Minibinder design review: Campylobacter LptA

A tyrosine, flanked by aliphatic and aromatic neighbours on a surface built mostly of strands, marks the binder's site on LptA, the periplasmic lipopolysaccharide transport protein of Campylobacter. Nothing here has been tested at the bench; all structures and binding outcomes come from computation.

The target sequence, possibly a single domain: MGLALRIALGFFMIFQLLKAEQIEISSKSFYANEAQLKSEFNGDVLVKRANDELRANKAIVYFDKKRQPLRYEAIGNAKFKAILKGKRYSGSGDKLVYDAINETYTIIGNGHLKELDGDKNVYGQKIVINQKNGTYNVEGGDTTQPVRFIFNVQDKKDR

The starting binder, of 63 residues: DVKLTKEQLMYLAAYLLLFIIYAFAIIADAGDEDGEEARERFRELQREFDEVYEELMKKAQEQ

Folding the sequences together gives this model.
């Protein structure tokens, strides 16, 4: 009965399961350069955690030489969905980006965010979250309707 | 210099990409709750990432 599990403990297979907390990532290929400053997932990228998922054609993660995240991107037909305390959310855009220099998350191109249970929608050609102080900016393009958001502007606080 | 395995890099990347989901859920929930649930989930993910990052760096140093 327990023999198969004991054999698996002789290899690193079991600690792989303990790490994930059910986080899965898949793609057609993965590449990281020698310095480990850039990691690429190419083709049918899927990141899952329970009922939360992110899909894109490509994903890229950048680190600086101190191993700190600099930037991460989901590129090409990017879509996500999530369930938070019973509410269902979805989002899409051509490209979703975090940039550590500006401390911003950005949707670039055909952005659409939805809270499904209340039928709340946000559309924009560029949707920006400023993470420095927890404030959020939603910017429309020429083709977007007005977007509602709560806007709190604050100077730099760290450093 | 500390190097991570390919699998460890993939785990870190997966965590980082998850932040995208919760960051934008904050805006999707704008209006009623000011995205407080999404903000708390984001902060929880930050703590998880910090712990995973420290664990992976420690393991890499033990090689």
């Amino acid at each position: 009965m327990g023999l198969a599990l004991r054999i698996a403990l002789g290899f690193f297979m079991i600690f792989q399961l303990l790490k994930a907390e059910q986080i899965e990532i898949s793609s057609k290929s993965f590449y990281a350069n020698e310095a480990q400053l850039k990691s690429e997932f190419n083709g049918d990228v899927l990141v899952k955690r329970a009922n939360d998922e992110l899909r894109a054609n490509k994903a890229i993660v950048y680190f600086d030489k101190k191993r700190q995240p600099l930037r991460y991107e989901a590129i090409g037909n990017a879509k996500f969905k999530a369930i938070l305390k019973g509410k269902r959310y979805s989002g899409s855009g051509d490209k979703l980006v975090y940039d550590a220099i500006n401390e911003t998350y950005t949707i670039i191109g055909n952005g659409h965010l939805k809270e499904l249970d209340g039928d709340k929608n946000v559309y924009g050609q560029k949707i920006v979250i400023n993470q420095k102080n927890g404030t959020y900016n939603v910017e429309g393009g020429d083709t977007t309707q007005p977007v509602r958001f709560i806007f709190n502007v604050q100077d730099k606080k760290d450093r | 210099d500390v190097k991570l395995t390919k699998e460890q890099l993939m785990y870190l990347a997966a965590y980082l990409l998850l932040f995208i989901i919760y960051a934008f859920a904050i805006i999707a929930d704008a209006g009623d709750e000011d995205g407080e649930e999404a903000r708390e989930r984001f902060r929880e993910l930050q703590r998880e990432f910090d712990e995973v990052y420290e664990e992976l760096m420690k393991k890499a140093q033990e090689q």

That tyrosine is the target's Y72. The binder lays its first helix across the site, while its second helix and N-terminal loop reach the edges. Each step makes substitutions in the parent, the best design so far.

The A23G, F24L variant is predicted to show weaker binding than the parent. Both positions are in the first helix. Leucine keeps the target's F80, L96, Y105 and I107 but loses T106, L113 and I129, and glycine hardly reaches target Y105. An underfilled pocket and a more flexible helix are both plausible causes.

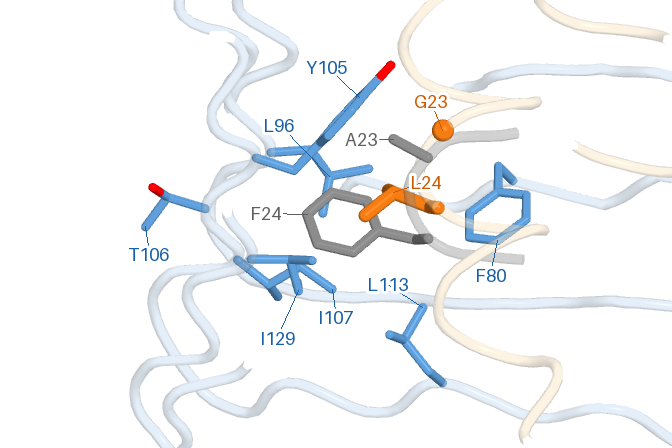
F24L and A23G near target F80, L96, Y105 and I129, with old side chains gray, new ones orange and target residues blue. In every panel, a dashed line is a polar contact in that particular model; the text goes by what most predictions agree on, which may be fewer bonds.

The next step pairs I20F with F24L, and its predicted binding is judged far worse. In the parent, binder I20 meets the target's Y72, L96 and Y105, a helical turn from position 24. The variant cannot be placed reliably, so there are no new contacts to explain the loss.

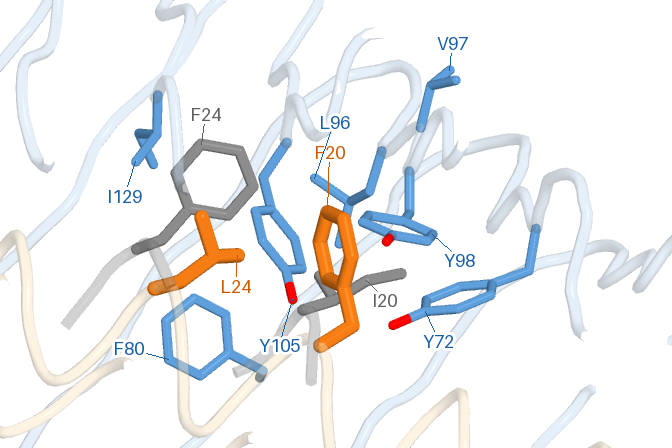
F24L and I20F with target Y72, F80, L96 and Y105.

With A13S, L18M and Y53F in place, the binder is expected to outbind the parent. Serine keeps alanine's contacts with target F41 and V61. The longer, flexible methionine adds target K48 to I23, V47 and R49. On the second helix, phenylalanine gives up a hydrogen bond to the target's R67 backbone but lies against R67 and Q68. Better packing may explain the gain, though no substitution is isolated. All three are carried forward.

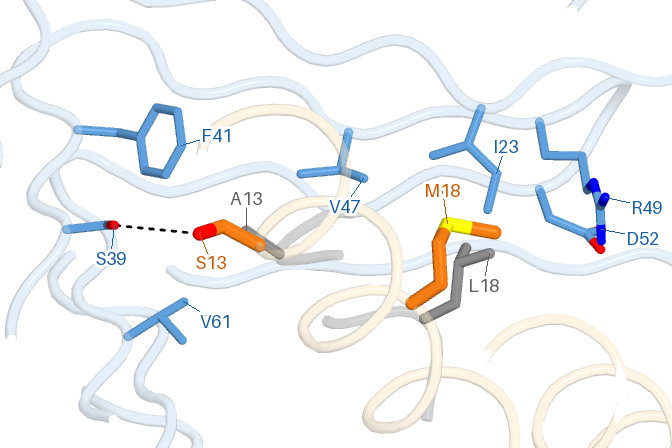
L18M and A13S among target I23, F41, V47, R49 and V61.

Built from this new parent, the K3E, Y15F, L16V variant is modelled as a much weaker binder. Binder residue 3 nearly leaves target Q36, while residue 15 still meets target I23. Valine, shorter than leucine and less suited to a helix, trades target F63 for V61. The pose shifts and binder F19 loses target Y72 and Y105, suggesting a poorly seated helix.

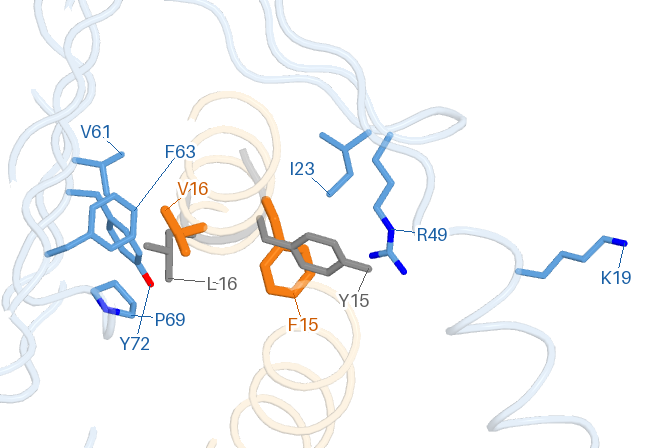
L16V and Y15F beside target I23, V61, F63, P69 and Y72.

Y22F and D34E together leave the predicted hold neither tighter nor looser. Without its hydroxyl, binder residue 22 loses its hydrogen bond to target D52, and the ring moves from D52 and L84 to Y105. Glutamate in the binder's connecting loop preserves the salt bridge to target K87. The hydrogen bond seems dispensable here, and the parent stays.

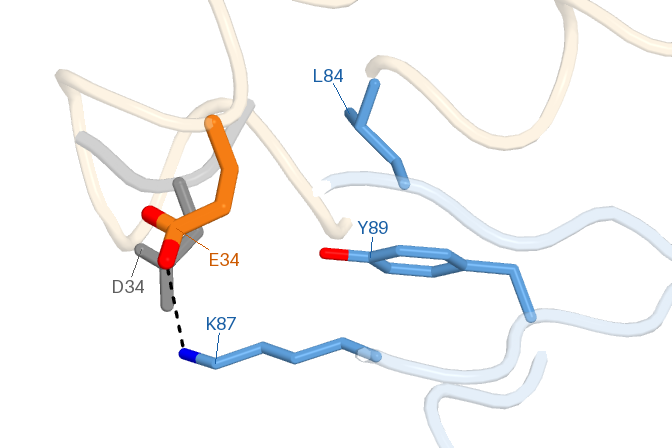
D34E beside target L84, K87 and Y89.

Set against the parent, the S13L, F19M, A30F variant has far inferior computed binding. Leucine adds target F30 and F63 to F41 and V61, and the new phenylalanine reaches target V122, F149 and F151. Methionine, however, only grazes target Y72 and Y105, where binder F19 rested. Lost aromatic packing or crowding at position 13 could outweigh the additions.

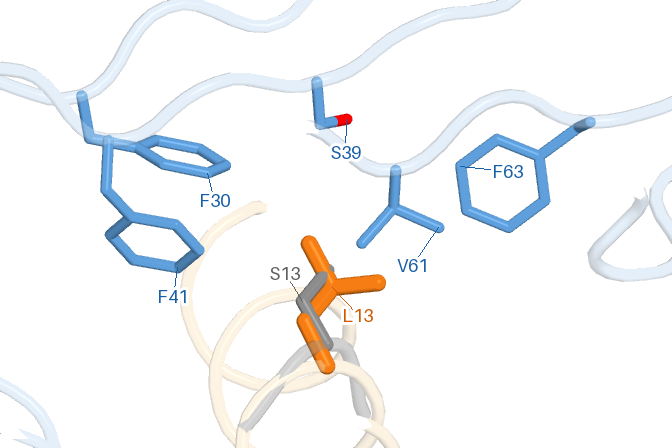
S13L among target F30, F41, V61 and F63.

The A23W, F53W variant is expected to bind on par with the parent. Binder W23 hydrogen-bonds to target Y105 and reaches I129 and Q131, while binder W53 moves from target R67 and Q68 to F63 and P69. The pose shifts, and the N-terminal loop loses its backbone hydrogen bonds to target Q36 and R67. Gains and losses may cancel; neither tryptophan is kept.

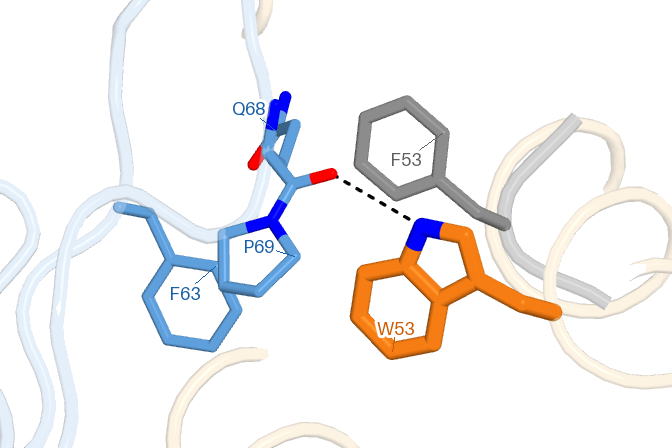
F53W near target F63, Q68 and P69, with the old binder laid onto the new pose.

For L16M, F49M and M57T, predicted binding is judged far worse. Binder residue 16 loses target F63. On the second helix, residue 49 moves from target P69 to Y72, and the short threonine no longer holds target R67. The pose shifts, perhaps because both helices lose support around the same target loop.

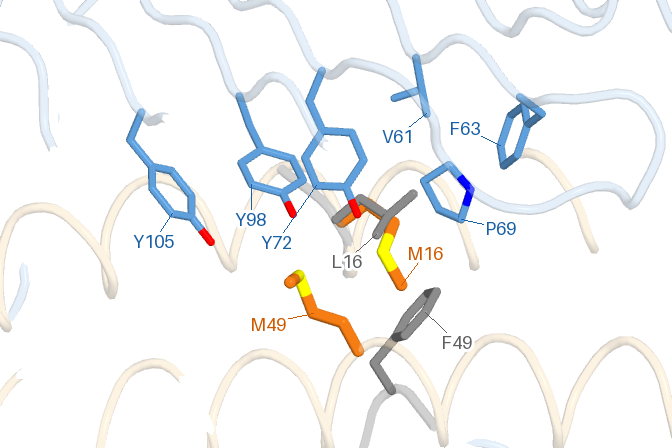
L16M and F49M near target F63, P69 and Y72.

With M10A, L16P and F19M, the binder is expected to underperform the parent by a wide margin. Alanine still meets target F30 and F41, but proline loses target F63, and methionine leaves target Y72 and only brushes Y105. Proline also lacks the amide hydrogen a helix needs, which probably adds to the cost.

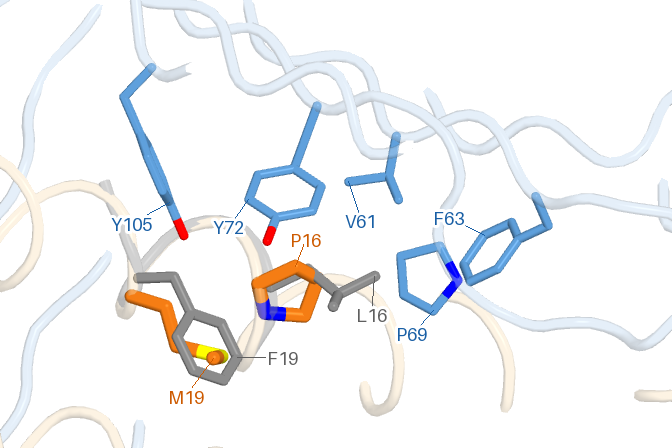
L16P and F19M near target F63, P69, Y72 and Y105.

The L16R, Y22N, R41W variant is modelled as much the weaker binder. Arginine keeps leucine's partners and hydrogen-bonds to the target's R67 backbone, but brings charge into a largely nonpolar patch. Asparagine scarcely reaches target D52, and tryptophan gives up the salt bridge to D52, lying against target L84 and K85. The pose shifts; the new charge and the loosened grip on D52 are both suspects.

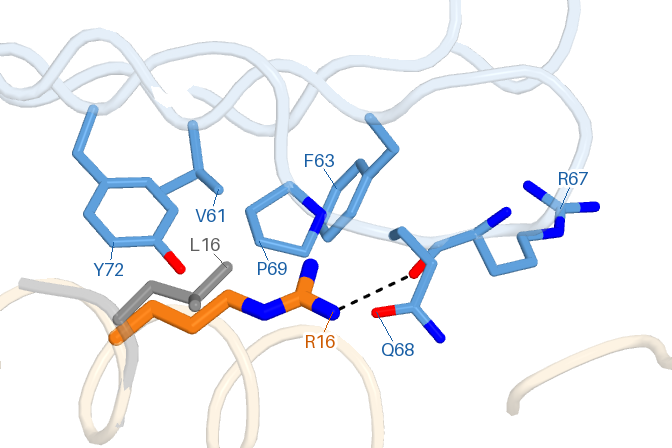
L16R among target F63, R67, P69 and Y72.

The substitutions D29S, D34N and E48D make the computed hold neither tighter nor looser. Serine sheds a repulsion from target E115, but also a salt bridge to K120 and a hydrogen bond to Y89. Asparagine swaps the salt bridge to target K87 for hydrogen bonds to Y89 and the L84 backbone. Aspartate still pairs with target R49. This polar edge seems to accept alternatives, and the parent stands.

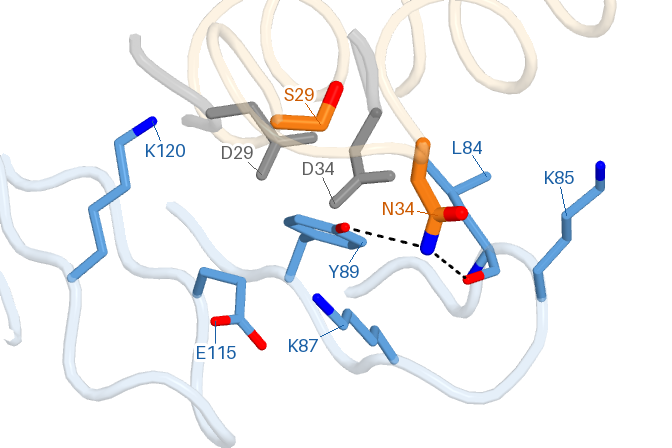
D34N and D29S near target L84, K87, Y89, E115 and K120.

The K3E, Y11M variant is indistinguishable from the parent in predicted binding and is not kept. Glutamate moves from target Q36 to the like-charged E34, and binder residue 11 loses only a marginal touch on target I23. This suggests that K3E alone does not account for the earlier loss alongside Y15F and L16V.

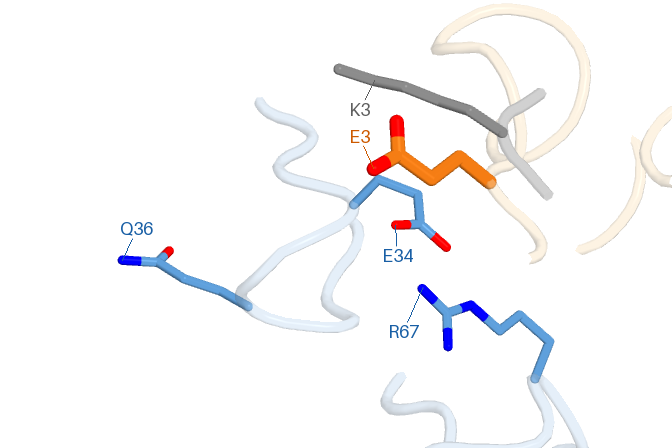
K3E near target E34, Q36 and R67.

The L16Y, D29P, R41K variant is predicted to show weaker binding than the parent. Tyrosine keeps leucine's contacts, adding target V61 and a hydrogen bond to the R67 backbone. Proline leaves target Y89 for L113 and K120 through V122, and lysine loses the salt bridge to target D52. Those polar losses or helix strain may be responsible, so the tyrosine cannot be judged alone.

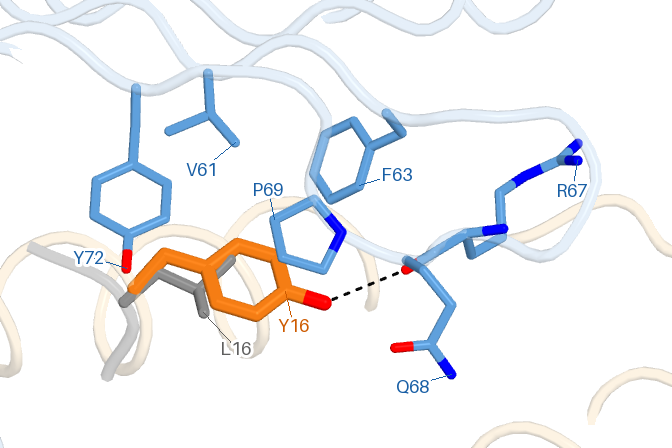
L16Y among target V61, F63, R67, P69 and Y72.

For I20F with A25I, predicted binding is judged better. The ring keeps the target's Y72, L96 and Y105 and extends to E73, A74, V97 and Y98, while isoleucine meets target Y89 as alanine did. Fuller coverage of the strands is a likely reason, although neither substitution is isolated. The contrast with I20F plus F24L suggests that the ring's value depends on its neighbours. Both substitutions enter the parent.

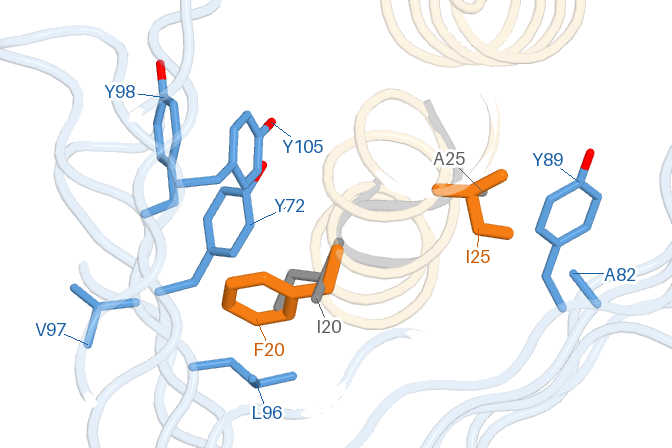
I20F and A25I with target Y72, Y89, L96, V97, Y98 and Y105.

With F20V and F53I, the binder is expected to fall far short of this parent. Valine retains only target Y72, and isoleucine moves from target R67 and Q68 to P69. The lost coverage fits a need for bulk at position 20, though position 53 may share the cost.

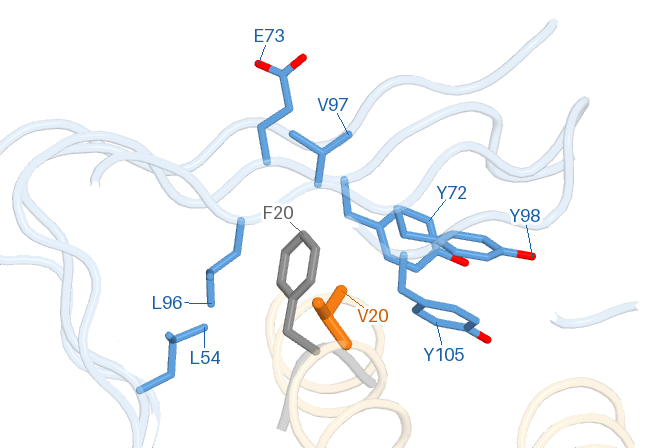
F20V near target Y72, L96, V97, Y98 and Y105.

The L16P, I21P variant is modelled as the weaker binder. Binder residue 16 again loses target F63, and residue 21 keeps target F80 but loses D52, E53 and L54. Prolines probably both strain the first helix and leave hydrophobic surface uncovered.

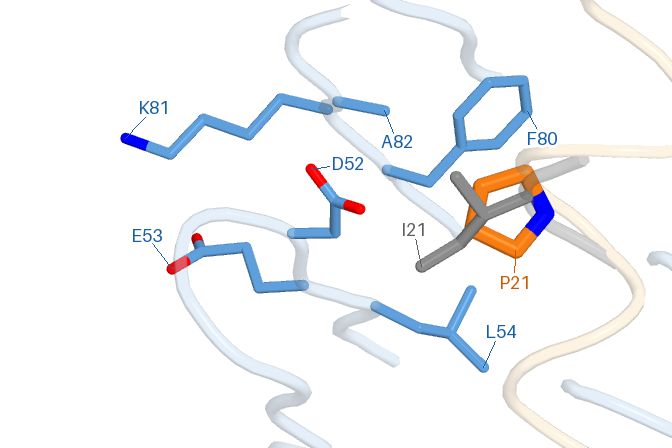
I21P beside target D52, E53, L54 and F80.

L4I, L9M and I21P together loosen the predicted hold. Isoleucine stays against target R67, but the backbone hydrogen bond to target Q36 goes. Methionine leaves Q36, keeps target F63 and spreads to A32, E34, L37 and K38. Proline again retains only target F80, making it a plausible common cause in this step and the previous one.

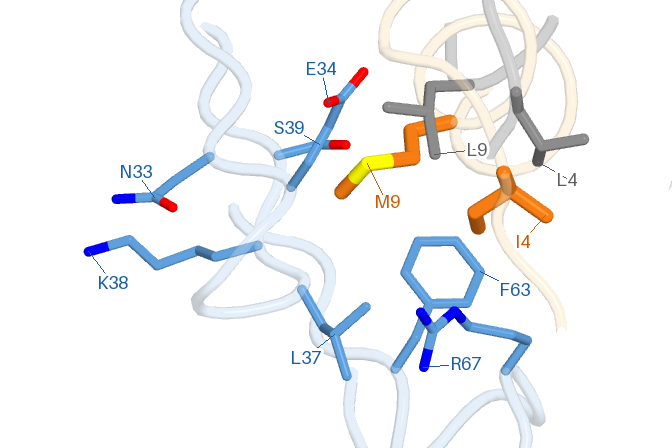
L9M and L4I near target E34, L37, K38, F63 and R67.

The best design overall carries A13S, L18M, I20F, A25I and Y53F. It is predicted to bind far better than the start, with a confidently modelled interface.

Its sequence: DVKLTKEQLMYLSAYLLMFFIYAFIIIADAGDEDGEEARERFRELQREFDEVFEELMKKAQEQ

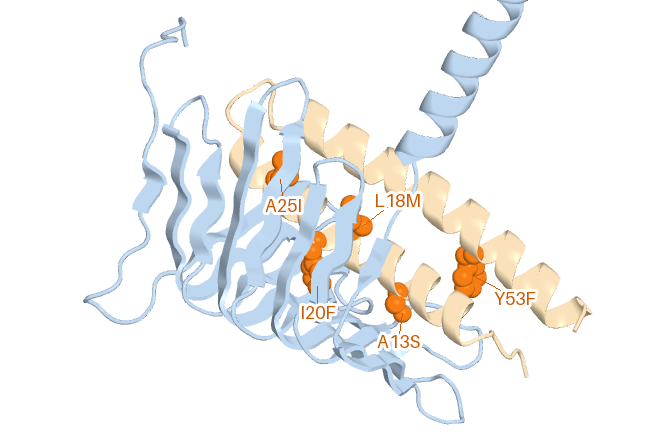
The final complex, with the target pale blue, the binder pale orange and side chains that differ from the start as orange spheres.

The predictions favor an unbroken first helix with large hydrophobic side chains at its centre: phenylalanine at binder position 20 over target Y72 and L96 through Y98, phenylalanine at 24 among target F80, I107, L113 and I129, and phenylalanine at 19 against target Y72 and Y105. They also favor leucine at 16 by target F63 and P69, isoleucine at 21 by target L54 and F80, and a small residue at 13. Methionine at 18, isoleucine at 25 and an aromatic at 53 belong to the best combination. Polar positions 3, 29, 34 and 48 look adaptable, while arginine at 41, paired with target D52, seems worth keeping. Since substitutions always came in groups, the cautions are inferences: avoid prolines in the first helix, smaller side chains at 20 and 24, and replacing F19 or L16, as every variant that did so is predicted to bind less well.